# Editing a minibinder against a DUF2288 protein

The target is a DUF2288 domain-containing protein from Cyanobacteriota.

Target sequence: MSDFKAQLKEQLAEVDWKDLIPHAQRDALIIVHPQLDLIEVGCAIALDDTFLVQNWISEQLIKKPSSEELSNWNEEPEIKFKTLIVQPFVIASVIPSI

Starting minibinder sequence: SFRINLYLSLNSLRSNVKSLKKHMPTEKILKFYKLALENFKREFKEFFGDDDDDSEEIKKDKKEYEKLLKEAEKLIKKRKKELEKKNQ

A model of the two together, with the target as the first chain:
């Protein structure tokens, strides 16, 4: 276990869709399904674990935002996301409402 | 990394084609599909360039990407015509 995982945990942030728009525009935003641990996904991407990441992509657990999601979120600017920065990407998962 | 970016892009394009086949988009959503297609075309050039001496795995992905680009363009054009007809 490295200090890298602890560094990612400290970088966790809650943001609105508005804050993510610039990252989507530069094609750097990755959407992570809420069932996955965002820290574990961040670690896998940072370590270039291509097999694990490819498996998550094929299962639709990580993806780029769809055209429908982009359109819908533009109309719900208060929707909340949990985020990490894993350069050059920003990874995010929707925070479910209560 | 290059491989993660390629696979994310390819999966996103697959998803767009699937959605365009299954659902009639609104005019607003169709605009996003058009913008996405232009980004996919740019990414294709970035991923594959002009060099065809790539590995067999890369050549396979290139073929699929090209096929999906053509299919996405046809579907967007079809949905545009269908939306114009509905608005009459």
């Amino acid at each position: 276990m490295s200090d890298f995982k602890a560094q990612l945990k400290e970088q966790l942030a809650e943001v609105d869709w508005k804050d993510l728009i610039p990252h989507a525009q530069r094609d750097a935003l990755i959407i992570v399904h809420p069932q996955l641990d965002l820290i574990e996904v961040g670690c896998a991407i940072a370590l270039d674990d291509t097999f694990l990441v490819q498996n998550w992509i094929s299962e639709q657990l990580i993806k780029k935002p769809s055209s429908e999601e982009l359109s819908n979120w533009n109309e719900e600017p208060e929707i909340k996301f949990k985020t990490l920065i894993v350069q050059p990407f920003v990874i995010a998962s929707v925070i479910p409402s209560i | 990394s290059f491989r993660i970016n390629l696979y994310l892009s390819l999966n996103s394009l697959r998803s767009n084609v699937k959605s365009l086949k299954k659902h009639m988009p609104t005019e607003k959503i169709l605009k996003f599909y058009k913008l996405a297609l232009e980004n996919f075309k740019r990414e294709f050039k970035e991923f594959f360039g002009d060099d065809d001496d790539d590995s067999e795995e890369i050549k396979k992905d290139k073929k699929e990407y090209e096929k999906l680009l053509k299919e996405a363009e046809k579907l967007i054009k079809k949905r545009k015509k269908e939306l114009e007809k509905k608005n009459q």

All structures and binding outcomes here are computed predictions, with none measured by experiment.

## Round 1

Q: What does R3Q/L8K/S19M, in the binder's first helix, do to the starting design?

A: Predicted binding is reduced, so the start remains the working design. Binder Leu8 originally nestles against target Ile30, Ile57, Lys63 and Lys64, while binder Arg3 and Ser19 only graze the surface. The variant cannot be placed reliably. A charged lysine in a largely nonpolar site is a likely cause, though the edits are not tested separately.

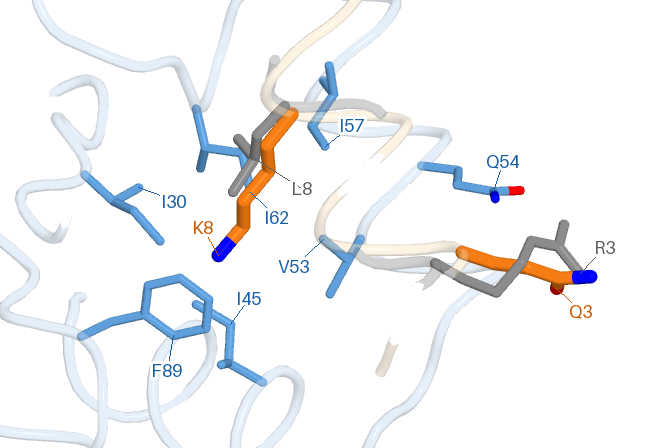
L8K and R3Q overlaid on the earlier pose, with old side chains gray, new ones orange, and target residues including Ile30, Val53 and Ile57 blue. Throughout, dashed lines are the polar contacts of just the one model drawn; a bond that most other predictions lack is treated as absent in the text.

## Round 2

Q: How does I29L, in the second helix, fare?

A: Predicted binding is improved, and the edit is kept. Binder Ile29 rests against target Glu68, whereas leucine reaches Ser67 as well. Binder Asn16 also gains a hydrogen bond to target Ser67. The two side chains are equal in size, so the gain plausibly comes from their different branching.

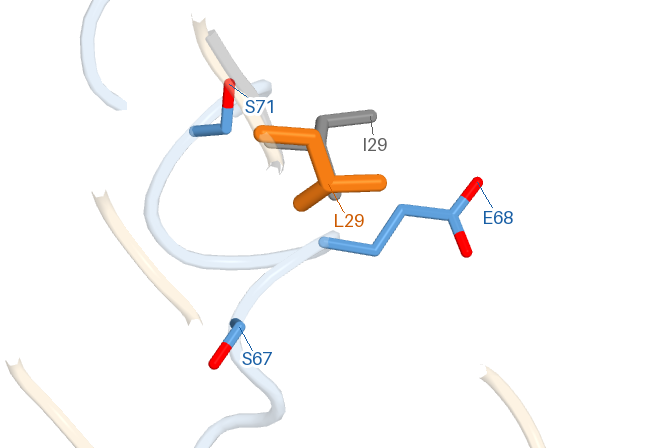
I29L beside target Ser67, Glu68 and Ser71.

## Round 3

Q: What happens when K28E/L29E puts neighboring acids in the second helix?

A: Predicted binding is greatly improved, and both edits join the working design. Binder Lys28 forms a salt bridge with target Glu75; its replacement lies against target Ser71 and hydrogen-bonds to Asn74. Binder Glu29 retains contact with target Glu68. Elsewhere, binder Tyr7 gains a hydrogen bond to target Gln54, and binder Asn16 loses its bond to Ser67.

Both glutamates sit near target acids, which would ordinarily repel them. The new contacts may outweigh that cost, but neither edit can be credited alone.

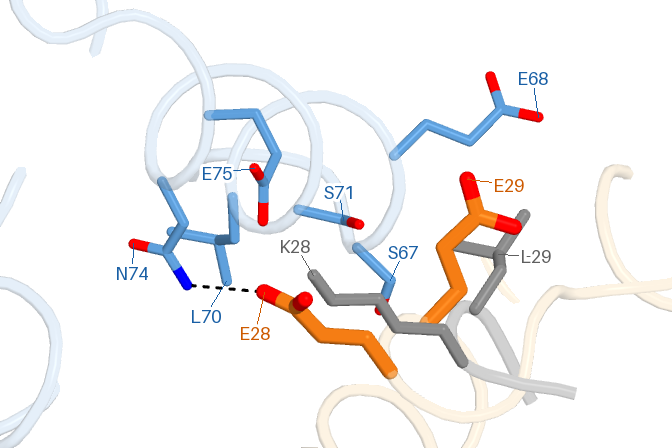
K28E/L29E with target Glu68, Ser71, Asn74 and Glu75.

## Round 4

Q: What is the effect of F47M, farther along the second helix?

A: The edit is predicted to be beneficial and is carried forward. Neither phenylalanine nor the more flexible methionine makes lasting contact with the target, and binder Asn5 loses its packing against target Phe89. The contacts do not explain this gain.

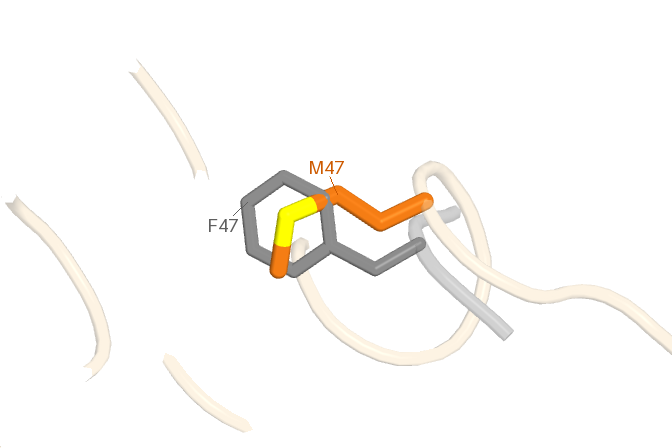
F47M, with no target residue near enough to be drawn.

## Round 5

Q: How does L8E/E43Y, with an edit in each helix, affect the design?

A: Predicted binding is sharply reduced, and the pair is dropped. In the working design, binder Leu8 sits among target Ile30, Ile57, Lys63 and Phe89, and binder Glu43 forms a salt bridge with target Lys64. No dependable bound arrangement emerges for the variant. Burying an acid and removing a charge pair could each be costly.

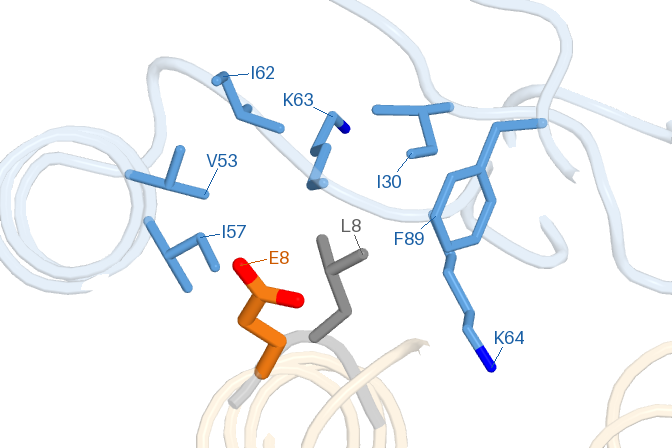
L8E superimposed on the earlier pose, near target Ile30, Ile57, Lys63 and Phe89.

## Round 6

Q: What follows from S1L/N11F, at the binder's N-terminus and in its first helix?

A: The pair is predicted to be deleterious and is not kept. Binder Ser1 only brushes target Asp48, while Leu1 bonds to it through the backbone and meets target Pro88. Binder Asn11 contacts target Ile57 and hydrogen-bonds to Gln60; phenylalanine touches Ile57 and Ser58 but cannot make that bond. This loss may outweigh the added packing and a new bond from binder Ser9 to target Lys64, although either edit could be responsible.

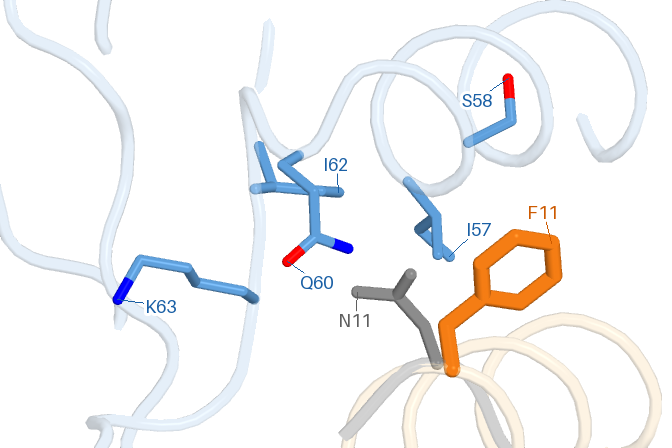
N11F with target Ile57, Ser58 and Gln60.

## Round 7

Q: What does S9D/N16V/R42K do across the two helices?

A: Predicted binding is greatly reduced, so the working design stands. Binder Asp9 turns serine's light contact with target Lys64 into a salt bridge, but also approaches the acidic target Asp27. Binder positions 16 and 42 lose their faint contacts with target Ser67 and Asp27, respectively, and binder Glu28 disengages from target Ser71 and Asn74. The new charge pair seems too little to offset these changes.

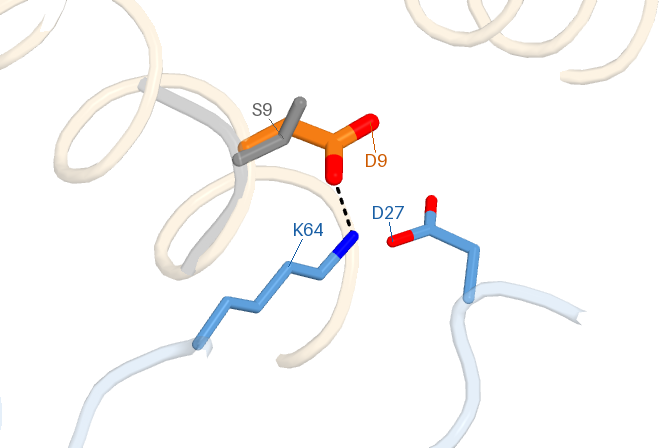
S9D near target Asp27 and Lys64.

## Round 8

Q: How does the design respond to N5L/E29D, in the first and second helices?

A: The combination is predicted to be strongly deleterious and is discarded. Binder Leu5 loses asparagine's slight contact with target Phe89. Binder Asp29 hydrogen-bonds to target Ser71 instead of lying against Glu68. Meanwhile, binder Glu28 loses target Ser71 and Asn74, and binder Tyr33 loses its bond to target Glu68, although binder Ser9 gains one to target Lys64. The shorter acid may compete with its neighbor for Ser71, but its effect is not isolated.

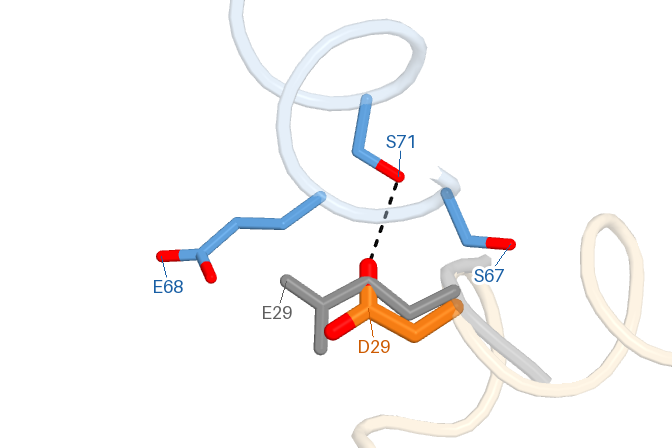
E29D alongside target Ser67, Glu68 and Ser71.

## Round 9

Q: What comes of N5I/L8I/S15N, all in the first helix?

A: Predicted binding is improved, and all three edits enter the working design. Binder Ile5, like asparagine, only skims target Phe89. Binder Ile8 keeps target Ile30 and Ile57 while exchanging Lys63 and Phe89 for Lys64. Binder Asn15 hydrogen-bonds to target Gln60, which the shorter serine hardly reaches.

Binder Ser9 also gains a hydrogen bond to target Lys64, and binder Ser12 bonds to that lysine's backbone. Adding polar bonds around a preserved nonpolar contact may explain the group's benefit.

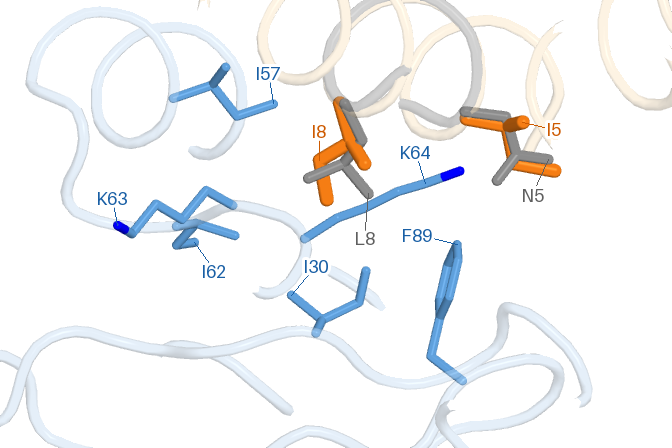
L8I and N5I with target Ile30, Ile57, Lys64 and Phe89.

## Round 10

Q: What does E43H do in the second helix?

A: Predicted binding is greatly reduced, and Glu43 stays. The binder's glutamate pairs with target Lys64 despite lying near target Asp27. Histidine hydrogen-bonds to Asp27 but gives up the salt bridge. Binder Ser9 and Ser12 also lose their bonds to Lys64, even as binder Ile4 and Ile8 gain packing. The acid may hold the lysine in place for its other partners.

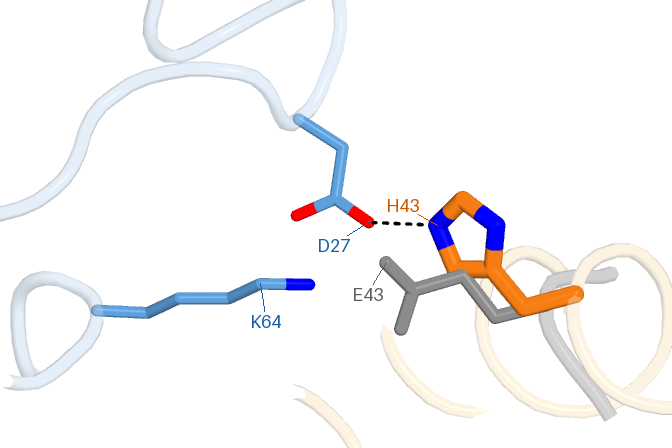
E43H beside target Asp27 and Lys64.

## Round 11

Q: How does I8V, which shortens a first-helix side chain, turn out?

A: Predicted binding is essentially unchanged, and the working design keeps Ile8. Valine still contacts target Ile57 and Lys64 but no longer reaches Ile30. The site appears to tolerate a somewhat smaller side chain that remains nonpolar.

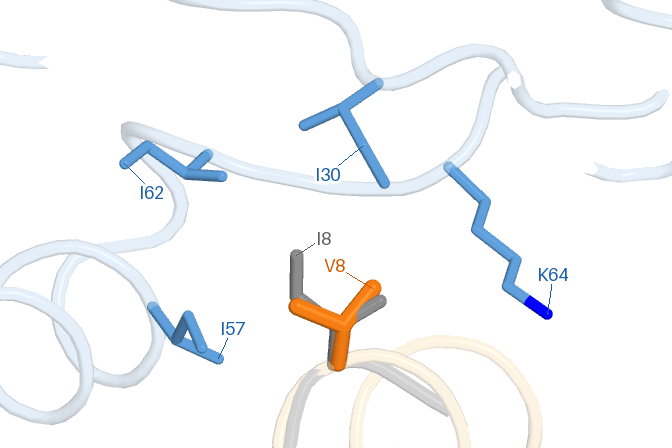
I8V with target Ile30, Ile57, Ile62 and Lys64.

## Round 12

Q: What is the result of F40H, in the second helix?

A: This edit is predicted to be deleterious and is set aside. Binder Phe40 makes only glancing contact with target Lys64, and histidine has no stable target partner. Binder Ser9 and Ser12 lose their bonds to Lys64, and binder Glu28 loses its packing against target Ser71. Binder Ile4 and Ile8 pick up target Ile45 and Phe89, suggesting that the smaller, more polar ring shifts how the binder sits.

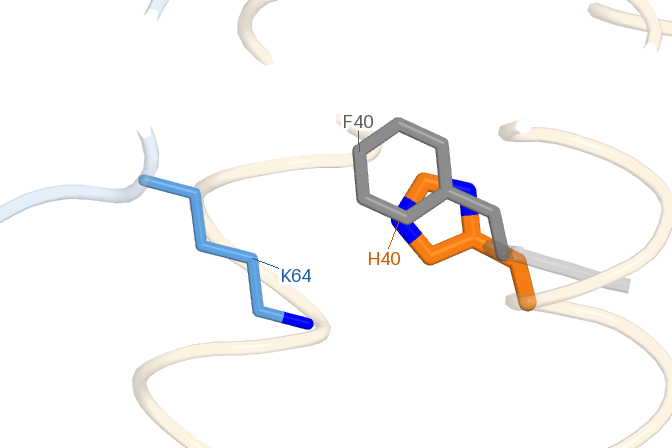
F40H near target Lys64.

## Round 13

Q: And what about F40I at the same position?

A: Predicted binding is sharply reduced, so Phe40 remains. Isoleucine also loses the light contact with target Lys64. The same extra first-helix packing appears, while binder Ser12 loses its bond to Lys64 and binder Glu28 slips off target Ser71. Since polar and nonpolar replacements both fall short, phenylalanine's size and shape may support the surrounding interface.

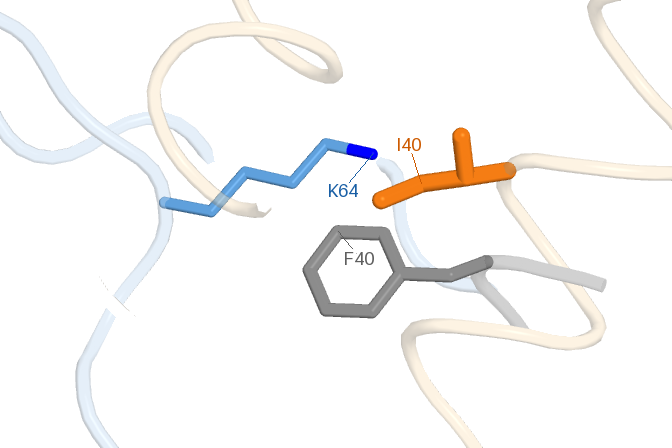
F40I near target Lys64.

## Round 14

Q: What effect does I5V have in the first helix?

A: It is predicted to be about neutral, and Ile5 is retained. Both binder side chains merely graze target Phe89, so the removed carbon probably contributes little.

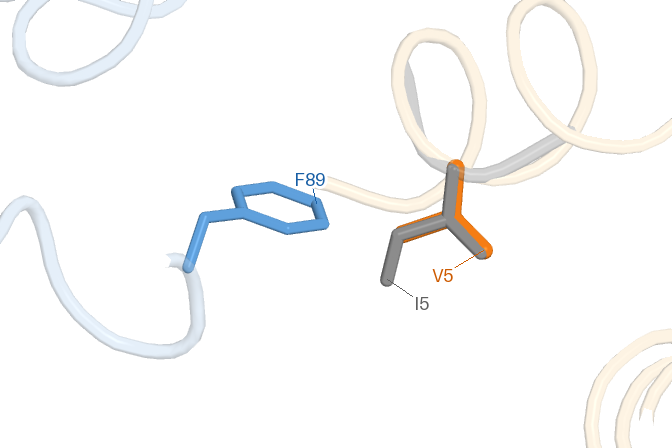
I5V beside target Phe89.

## Round 15

Q: How does E29R/N39Y, in the second helix, fare?

A: The pair is predicted to be strongly deleterious and is not adopted. Before the edits, binder Glu29 lies against target Ser67 and Glu68, and binder Asn39 against target Asp27. Arginine might seem a natural partner for Glu68, yet the variant's placement is too uncertain to read contacts from. Either bulkier side chain could disturb the fit.

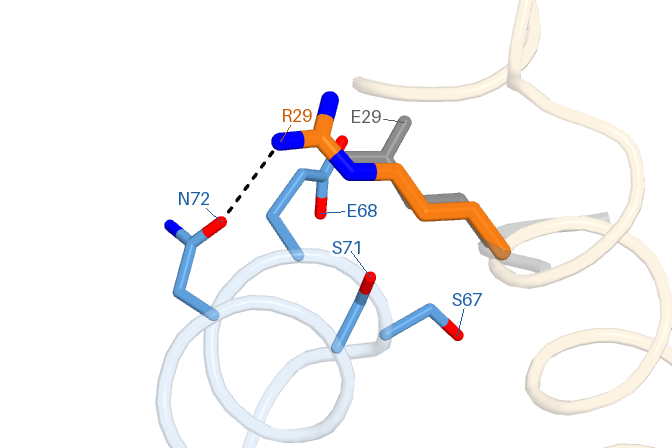
E29R laid over the earlier pose, with target Ser67, Glu68, Ser71 and Asn72.

## Round 16

Q: What happens with S19K, in the first helix?

A: Predicted binding is reduced, leaving Ser19 in place. The binder's serine lightly touches target Glu68; lysine forms no salt bridge there and instead brushes target Ser66. Binder Ile8 and Phe32 gain packing, but binder Ser12 loses its bond to target Lys64, and binder Glu28 loses target Ser71 and Asn74. These indirect losses may account for the result.

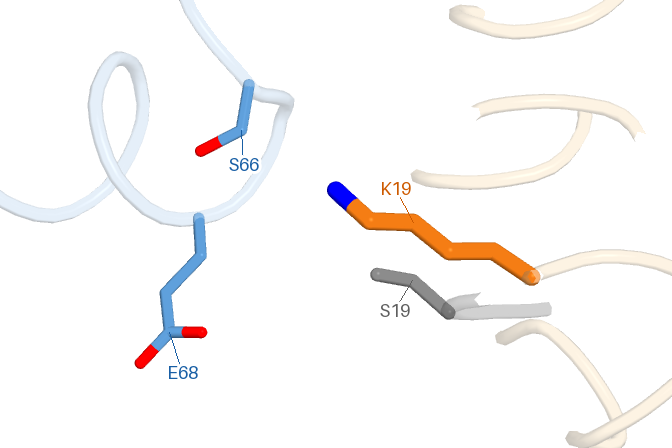
S19K with target Ser66 and Glu68.

## Round 17

Q: What does F32A do in the second helix?

A: Predicted binding is greatly reduced, and Phe32 is kept. The binder's ring spreads across target Ser67, Leu70 and Ser71, whereas alanine scarcely reaches Ser67. Binder Ser9 and Ser12 lose their bonds to target Lys64, and binder Glu28 leaves target Ser71. The broad ring likely anchors this helix against the target's helix.

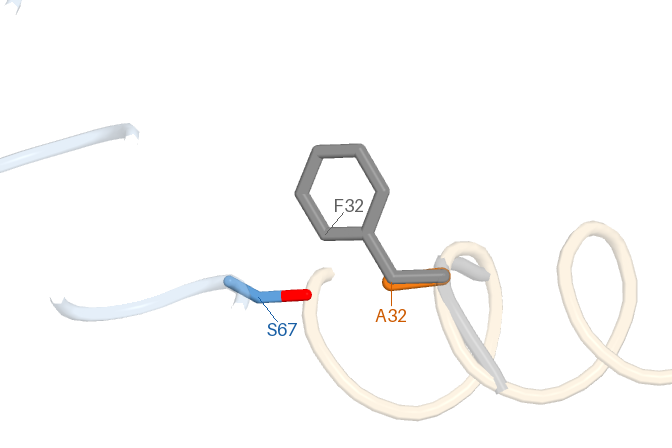
F32A near target Ser67, with the old binder overlaid on the new pose.

## The final design and what the target wants

The best design overall comes from round 9 and carries N5I/L8I/S15N/K28E/I29E/F47M. Its predicted binding is greatly improved over the start, and its interface is modeled with confidence.

Final sequence: SFRIILYISLNSLRNNVKSLKKHMPTEEELKFYKLALENFKREFKEMFGDDDDDSEEIKKDKKEYEKLLKEAEKLIKKRKKELEKKNQ

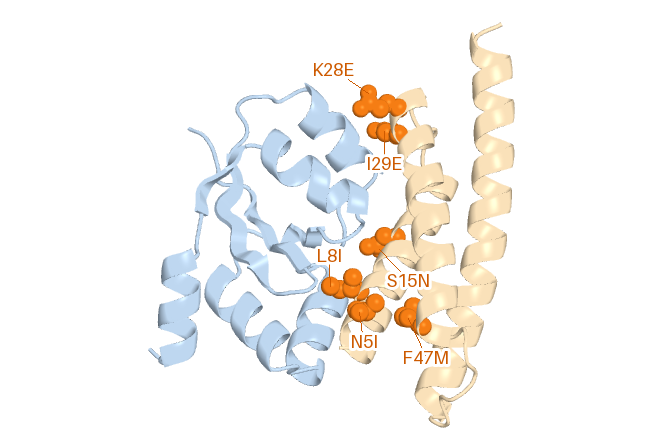
The whole final complex, with the target pale blue, the binder pale orange and side chains that differ from the start as orange spheres.

On the binder's first helix, the predictions favor a branched nonpolar side chain at position 8, facing target Ile30 and Ile57, with binder Ile4 covering target Thr50 and Val53. Small polar groups surround this patch: binder Asn11 and Asn15 bond to target Gln60, and binder Ser9 and Ser12 to target Lys64. Valine serves about as well as isoleucine at binder positions 5 and 8.

On the second helix, they favor phenylalanine at 32 and 40, and glutamate at 43 to pair with target Lys64. Binder Glu28 and Glu29 are favored together despite nearby target acids, and Met47 helps without a clear contact.

The predictions argue against replacing either phenylalanine or sacrificing the Glu43 salt bridge. Charge at binder position 8 and aspartate or arginine at 29 also look unfavorable, though they appear only in combined edits. Extra packing or an inviting charge match tends not to pay when it costs the hydrogen bonds to target Gln60, Lys64 or Asn74.